User: The target is pyruvate kinase from Hathewaya proteolytica, possibly just one domain of it: MKLVRGIVDRFEGDFAVVEMDDESMLNIRKDRLPKGVREGIVLVIEDNCIRIDEEQTKRLEEEIKALEEELWK
The starting binder is this antibody Fv: VH: QVQLQESGPGLVKPSETLSLTCSVSGGSISDGYFTWIRQPPGKGLEWVGYISDDGRTNYNPSLKSRITISVAPSKNHFSLELTSMTAADTAVYYCAREEAEDNQLKIYWGQGTLVTVSS VL: DIVMTQSPVSLPVTPGEPASISCNSSQSSLDSRGFVMLDWYLQKPGQSPKLMIYLTFLKDFGVPDRFSGSGSGTDFTLKISRVEAEDVGVYYCMQISRDSYTFGPGTRVDIK

Backbone model:
Amino acid sequence: MKLVRGIVDRFEGDFAVVEMDDESMLNIRKDRLPKGVREGIVLVIEDNCIRIDEEQTKRLEEEIKALEEELWK
Amino acid sequence: QVQLQESGPGLVKPSETLSLTCSVSGGSISDGYFTWIRQPPGKGLEWVGYISDDGRTNYNPSLKSRITISVAPSKNHFSLELTSMTAADTAVYYCAREEAEDNQLKIYWGQGTLVTVSS
Amino acid sequence: DIVMTQSPVSLPVTPGEPASISCNSSQSSLDSRGFVMLDWYLQKPGQSPKLMIYLTFLKDFGVPDRFSGSGSGTDFTLKISRVEAEDVGVYYCMQISRDSYTFGPGTRVDIK
């Protein structure tokens, strides 16, 4: 199974700048992405479709929050 | 089913302004990218510009000073104005709506309308 | 300033045989920090253009499995594994970047 992932790093105008698994950056115009894309969203390309991975997005957000809390002890 | 239809004059005099309207039926115009493309007779496709659902515009740099693309959501229309027409602007003009739907890109095209610039 | 090229200019085909179309971007030497979107369109005679492939390799809705896209950087390919008569027309690539939206000149696909 081919699974390609990327994380939305930022927006520059109409484009999402997406950091792919190989650390390359892909510039994708927002009309090519599902609705609801924001910074920190995990995108998955699978089965000829690009979608938001809600579960992985939430997991990443929780990991960052946990790391921040550890740093502020 | 979403359908798009161009309307406007088929003949424009040199130096006048072209005004085209794209009517959208079978869906809301609240989301997506609203695009104009043109094709001079016997030649390839040329991108004119778009307006996004949040009002952001992007225009072909070679035409930029002459282009205005706008949306009238209450009428489900979007439009193109191209000022200072010349013979080089004679082309078939297409409107398109681009949006993500069910995690897939969808592009809906108009039929195209020929605009001839003639003295 | 991006110049797109396509090869071949004209591609006569026999139904049932594979076909391959190349698209190349001149890409500005200025700081291209990422890969760009590349789309493929088919314009059948007398019709509006139709999106076939977007983001280099994703098929648009209803596009048959015999179509596939590939490539990266400046070099892109559209392949048809087994050409059918309905596939005739002009194929255009289009590169979409932050600074430019550029069609290739087109590749005409016709039955021999």
What does the site look like?

Reply: All structures and binding effects here are computed predictions, not measurements. Numbering runs sequentially along each chain.

The heavy chain meets a charged patch made of the target's Asp14, Arg29, Asp31, Arg32 and Lys35. The light chain reaches Arg29 and Arg32 too, and covers hydrophobic target residues including Phe15, Ile28, Ile45 and Ile50.

User: The first trial combines light glycine 34 to proline with light tyrosine 101 to arginine. Does that sacrifice binding strength?

Reply: Yes, a great deal of predicted strength is lost. In CDR-L1, Gly34 grazes the target's Met25 and Asn27, while Tyr101 in CDR-L3 rests against target Arg29. The variant has no reliable pose. Proline may strain the loop, or arginine may repel Arg29, but their effects cannot be separated.

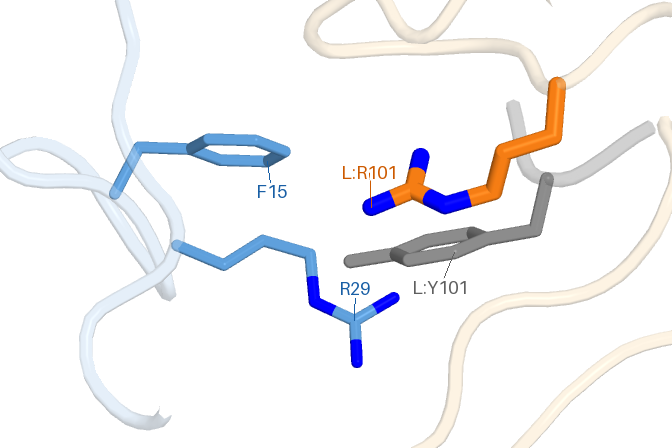
Light tyrosine 101 to arginine, with the old side chain gray, the new one orange, and target Phe15 and Arg29 blue. Here and below, any dashes link polar atoms that lie close in one sampled model; the description keeps to bonds found in a majority of the models.

User: Does light arginine 98 to phenylalanine give better affinity than the working design, still the starting sequence?

Reply: No, predicted affinity is about equal. Arg98 in CDR-L3 forms a salt bridge with target Glu12 and lies against Phe15. Phenylalanine gives up the bridge but packs against target Phe15 and Asn27, which may compensate. The arginine stays.

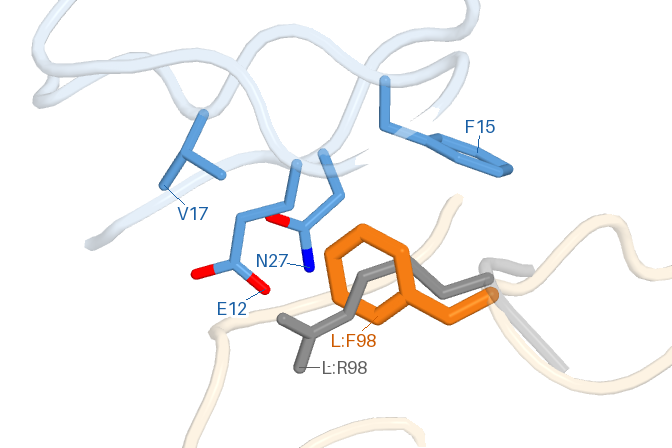
Light arginine 98 to phenylalanine, with target Glu12, Phe15, Val17 and Asn27.

User: What is your best estimate for light arginine 98 to isoleucine: does it strengthen, weaken or preserve binding?

Reply: It preserves binding, by this estimate. Isoleucine trades the salt bridge for packing against target Glu12, Phe15 and Asn27, while light Met37 and Tyr101 lose their packing on target Arg29. The charge at position 98 appears dispensable, though replacing it brings no gain.

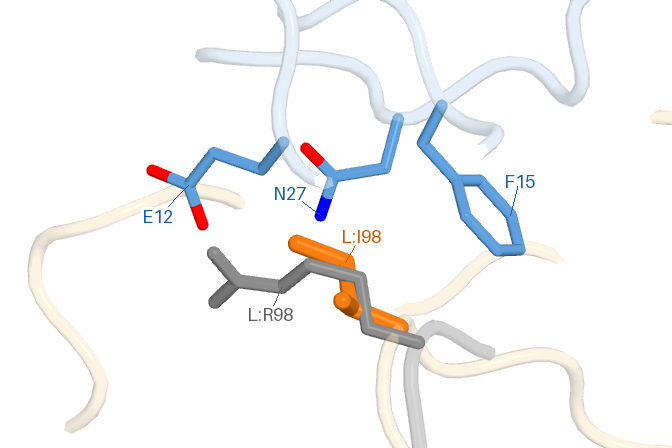
Light arginine 98 to isoleucine, with target Glu12, Phe15 and Asn27.

User: True or false: light leucine 55 to lysine would outperform the working design.

Reply: False, it is predicted to bind far worse. Leu55 in CDR-L2 sits against target Ile28, and with lysine the complex cannot be placed confidently. A charged group is probably costly on this hydrophobic surface, especially near the target's Arg29 and Arg32.

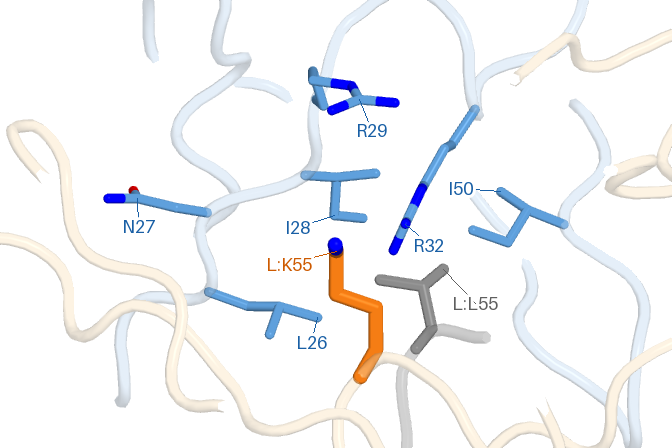
Light leucine 55 to lysine, with target Leu26, Asn27, Ile28, Arg29, Arg32 and Ile50.

User: Could light aspartate 39 to glutamine, together with light serine 97 to arginine, give a tighter hold?

Reply: No, the modelled hold is much looser. Asp39 in CDR-L1 makes a salt bridge with target Arg32, and Ser97 in CDR-L3 only brushes target Phe15. No dependable pose emerges. Neutral glutamine cannot supply that bridge, but the bulky new arginine could also be responsible.

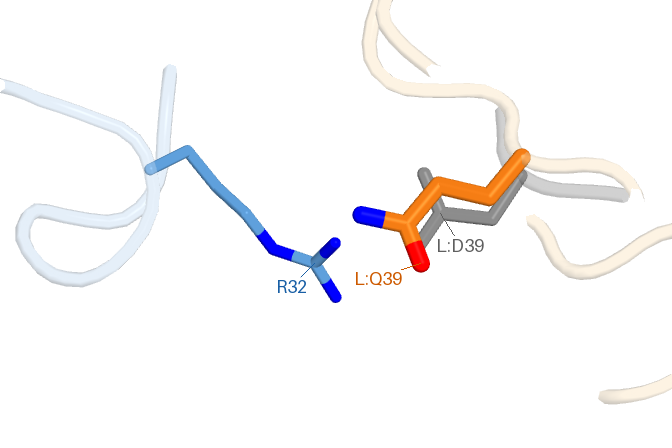
Light aspartate 39 to glutamine beside target Arg32, with the variant laid onto the earlier design's pose.

User: If heavy tyrosine 33 to arginine and heavy arginine 56 to asparagine went in, would the complex be more or less stable?

Reply: Much less stable, by prediction. Tyr33 in CDR-H1 lies against target Asp14, Arg29 and Asp31. Arg56 in CDR-H2 forms a salt bridge with Asp14, though it is also close to the like-charged target Lys30. The new pose is uncertain, and losing either the ring or the bridge could explain the drop.

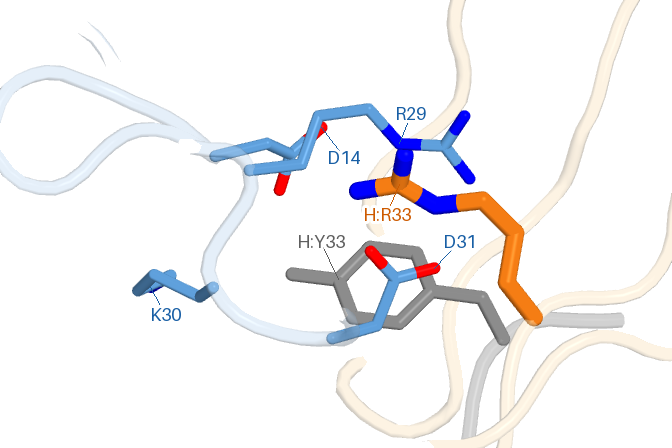
Heavy tyrosine 33 to arginine, with target Asp14, Arg29, Lys30 and Asp31.

User: Does pairing light arginine 33 to phenylalanine with light arginine 98 to phenylalanine sacrifice binding strength?

Reply: No, predicted strength is preserved. At position 33 in CDR-L1, arginine skims target Met25, and phenylalanine only skims Met25 and Asn27. Phe98 again replaces the salt bridge with packing, here on target Glu12, Phe15 and Asn27. Such marginal contact at 33 fits the tie, and neither substitution is kept.

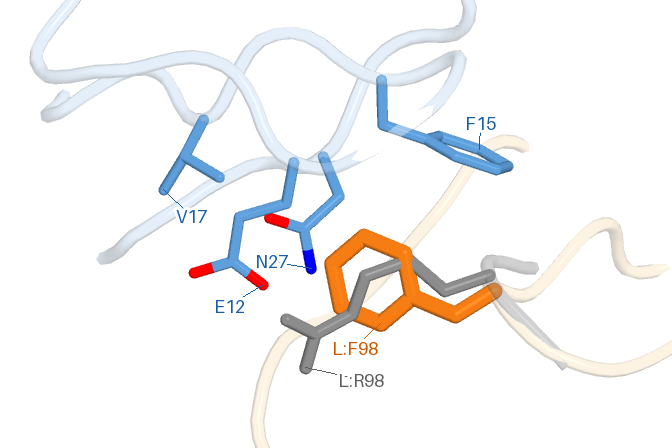
Light arginine 98 to phenylalanine, with target Glu12, Phe15, Val17 and Asn27.

User: Does heavy tyrosine 50 to lysine give better affinity than the working design?

Reply: No, computed affinity is poorer. Tyr50 in CDR-H2 hydrogen-bonds to target Asp14 and packs against both Asp14 and Arg29. Lysine could in principle pair with the aspartate, but it yields no trustworthy pose. It may miss the ring's packing while bringing positive charge too near Arg29.

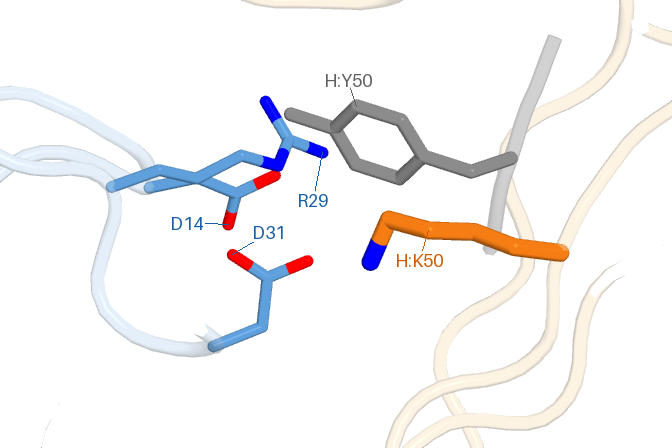
Heavy tyrosine 50 to lysine, with target Asp14, Arg29 and Asp31.

User: Would you estimate that heavy tyrosine 33 to lysine strengthens, weakens or preserves binding?

Reply: It weakens binding, by this estimate. The tyrosine's packing on target Asp14, Arg29 and Asp31 gives way to an unresolved pose. Both variants with a positive residue here fare worse, and this one has no accompanying substitution. Despite the nearby aspartates, the spot seems to prefer a ring that can lie against Arg29.

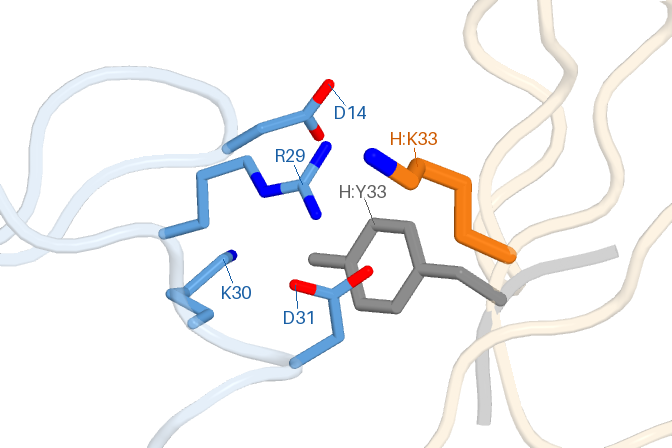
Heavy tyrosine 33 to lysine, with target Asp14, Arg29, Lys30 and Asp31.

User: True or false: heavy arginine 56 to aspartate plus heavy glutamate 98 to methionine would outperform the working design.

Reply: False, it is expected to underperform by a wide margin. Arg56 pairs with target Asp14, and Glu98 in CDR-H3 bridges to target Arg29 and Arg32, despite sitting near the target's Asp31. The variant lacks a convincing pose. Aspartate could repel Asp14, and methionine offers the arginines no countercharge, so either may contribute.

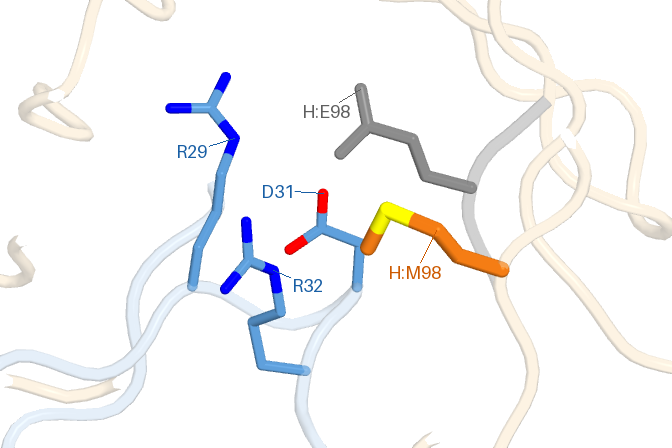
Heavy glutamate 98 to methionine, with target Arg29, Asp31 and Arg32.

User: Could heavy leucine 105 to arginine tighten the hold?

Reply: No, the predicted hold is looser. Leu105 in CDR-H3 packs against target Arg32, and the arginine variant cannot be positioned reliably. Like charges side by side are a plausible cause.

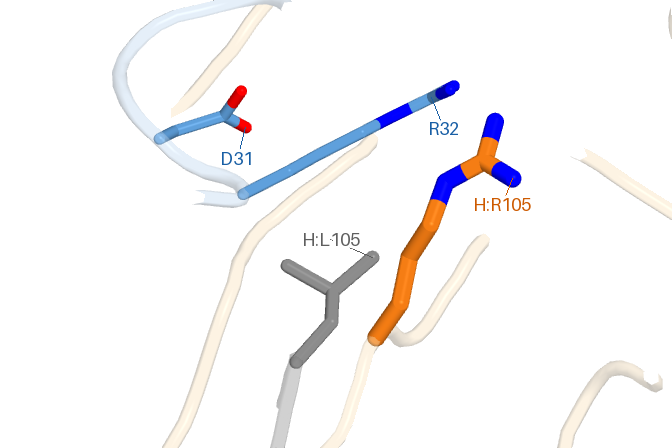
Heavy leucine 105 to arginine, with target Asp31 and Arg32.

User: With heavy glutamine 104 to asparagine, would the complex be more or less stable?

Reply: About equally stable, as modelled. Gln104 in CDR-H3 has no consistent target contact, and the shorter asparagine just grazes target Asn48. Light Phe57 also picks up packing on target Met1. Position 104 seems peripheral, and the working design remains the starting sequence.

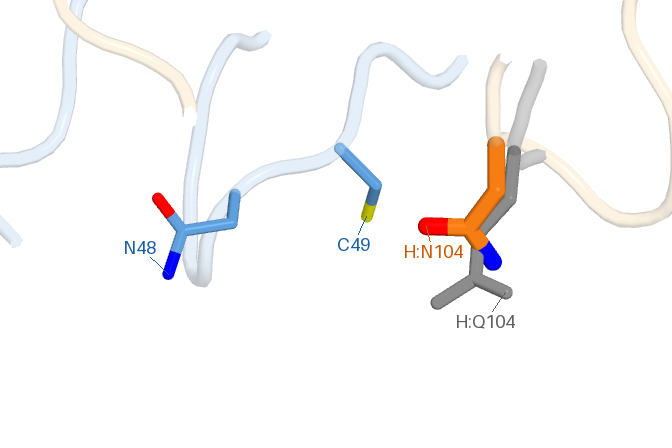
Heavy glutamine 104 to asparagine, with target Asn48 and Cys49.

User: Does heavy alanine 100 to threonine sacrifice binding strength?

Reply: No, predicted strength improves greatly. Ala100 in CDR-H3 makes only glancing contact with target Asp31, Leu33 and Pro34. Threonine hydrogen-bonds to the backbone of target Asp31 and Arg32, adds a backbone-to-backbone bond with Asp31, and packs against Arg32 and Leu33. Heavy Glu99 gains packing and a salt bridge with target Lys35, and light Arg98 gains packing on target Glu12.

A small branched side chain with a hydroxyl seems well suited to this exposed backbone and may anchor the loop. Thr100 enters the working design.

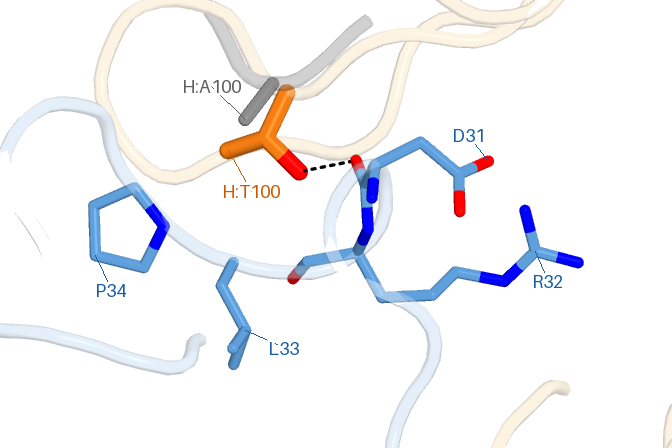
Heavy alanine 100 to threonine, with target Asp31, Arg32, Leu33 and Pro34.

User: Do light leucine 58 to isoleucine and light tyrosine 101 to phenylalanine give better affinity than this new working design?

Reply: Yes, predicted affinity is better. Ile58 in CDR-L2 keeps leucine's packing on target Ile45, Asn48 and Ile50 and adds Cys49. At 101, both rings only brush target Phe15 and Arg29.

Elsewhere, light Arg33 gains a salt bridge with target Asp21, and light Phe35 packs on target Val4. In exchange, light Asp31 approaches the like-charged target Asp22, and backbone hydrogen bonds are lost between light Phe35 and target Met25 and between light Lys59 and target Asn48. The light chain may be settling into a better fit, but neither substitution can be credited alone. Both are carried forward.

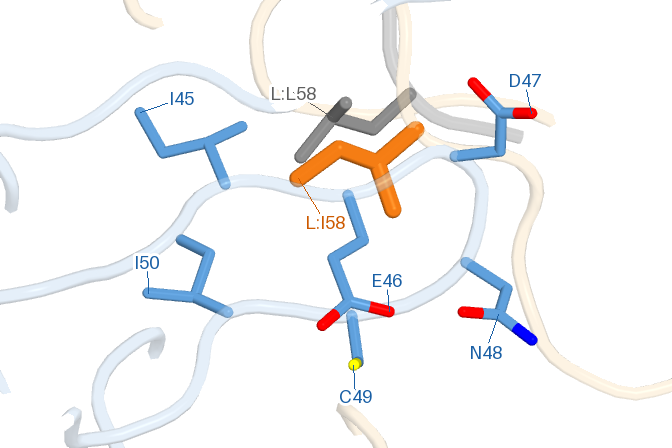
Light leucine 58 to isoleucine, with target Ile45, Glu46, Asp47, Asn48, Cys49 and Ile50.

User: What is your estimate for light glycine 34 to alanine with light lysine 59 to arginine: stronger, weaker or preserved binding?

Reply: Weaker than the working design, by this estimate. Gly34 now has no steady contact, and alanine merely grazes target Asn27. In CDR-L2, Arg59 keeps lysine's backbone hydrogen bond with target Asp47. However, light Arg33 loses its bridge to target Asp21 and light Phe35 its packing on target Val4, although the like-charge contact between light Asp31 and target Asp22 also disappears. Replacing glycine may disturb CDR-L1, but the pair leaves that unproven. Neither is kept.

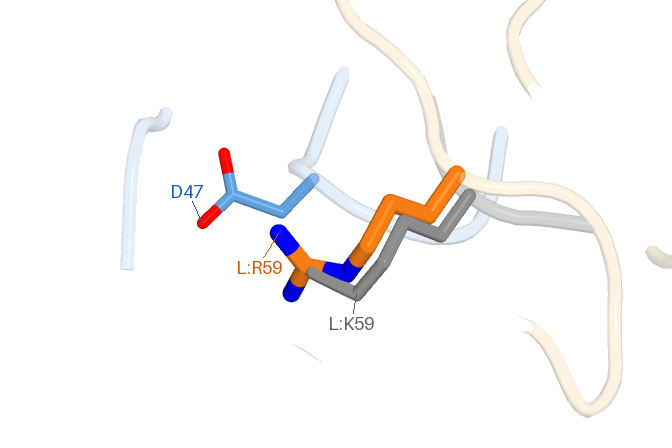
Light lysine 59 to arginine, with target Asp47.

User: Which design is best overall?

Reply: The one carrying heavy Thr100, light Ile58 and light Phe101. It is predicted to bind far better than the start, with moderate confidence in its interface. Its sequence is: VH: QVQLQESGPGLVKPSETLSLTCSVSGGSISDGYFTWIRQPPGKGLEWVGYISDDGRTNYNPSLKSRITISVAPSKNHFSLELTSMTAADTAVYYCAREETEDNQLKIYWGQGTLVTVSS VL: DIVMTQSPVSLPVTPGEPASISCNSSQSSLDSRGFVMLDWYLQKPGQSPKLMIYLTFIKDFGVPDRFSGSGSGTDFTLKISRVEAEDVGVYYCMQISRDSFTFGPGTRVDIK

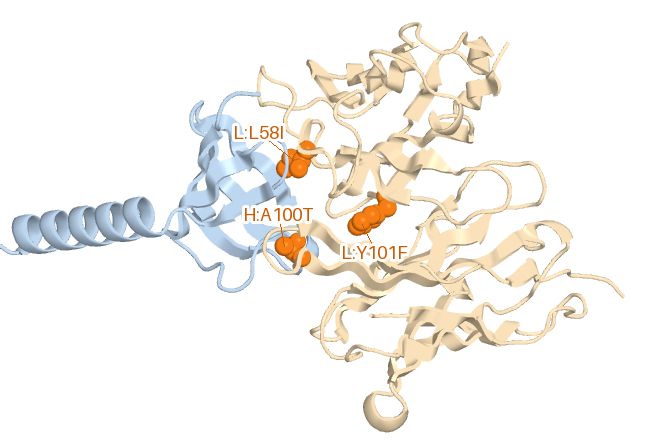
The final complex, with the target pale blue, the binder pale orange, and side chains that differ from the start as orange spheres.

User: What does this target want from a binder?

Reply: The predictions favor threonine at heavy 100, bonded to the backbone of target Asp31 and Arg32. They favor tyrosines at heavy 33 and 50 against target Asp14 and Arg29, and leucines at heavy 105 against target Arg32 and light 55 against the hydrophobic patch.

On evidence from paired substitutions only, they also favor acids at heavy 98 and light 39 facing the target's arginines, arginine at heavy 56 facing target Asp14, glycine at light 34, and light Ile58 together with Phe101. Light 98 tolerates hydrophobic replacements, and heavy 104 tolerates asparagine.

Above all, the predictions argue against swapping aromatic or hydrophobic contacts for positive charges near the target's Arg29 and Arg32, even where an acidic target residue lies close by.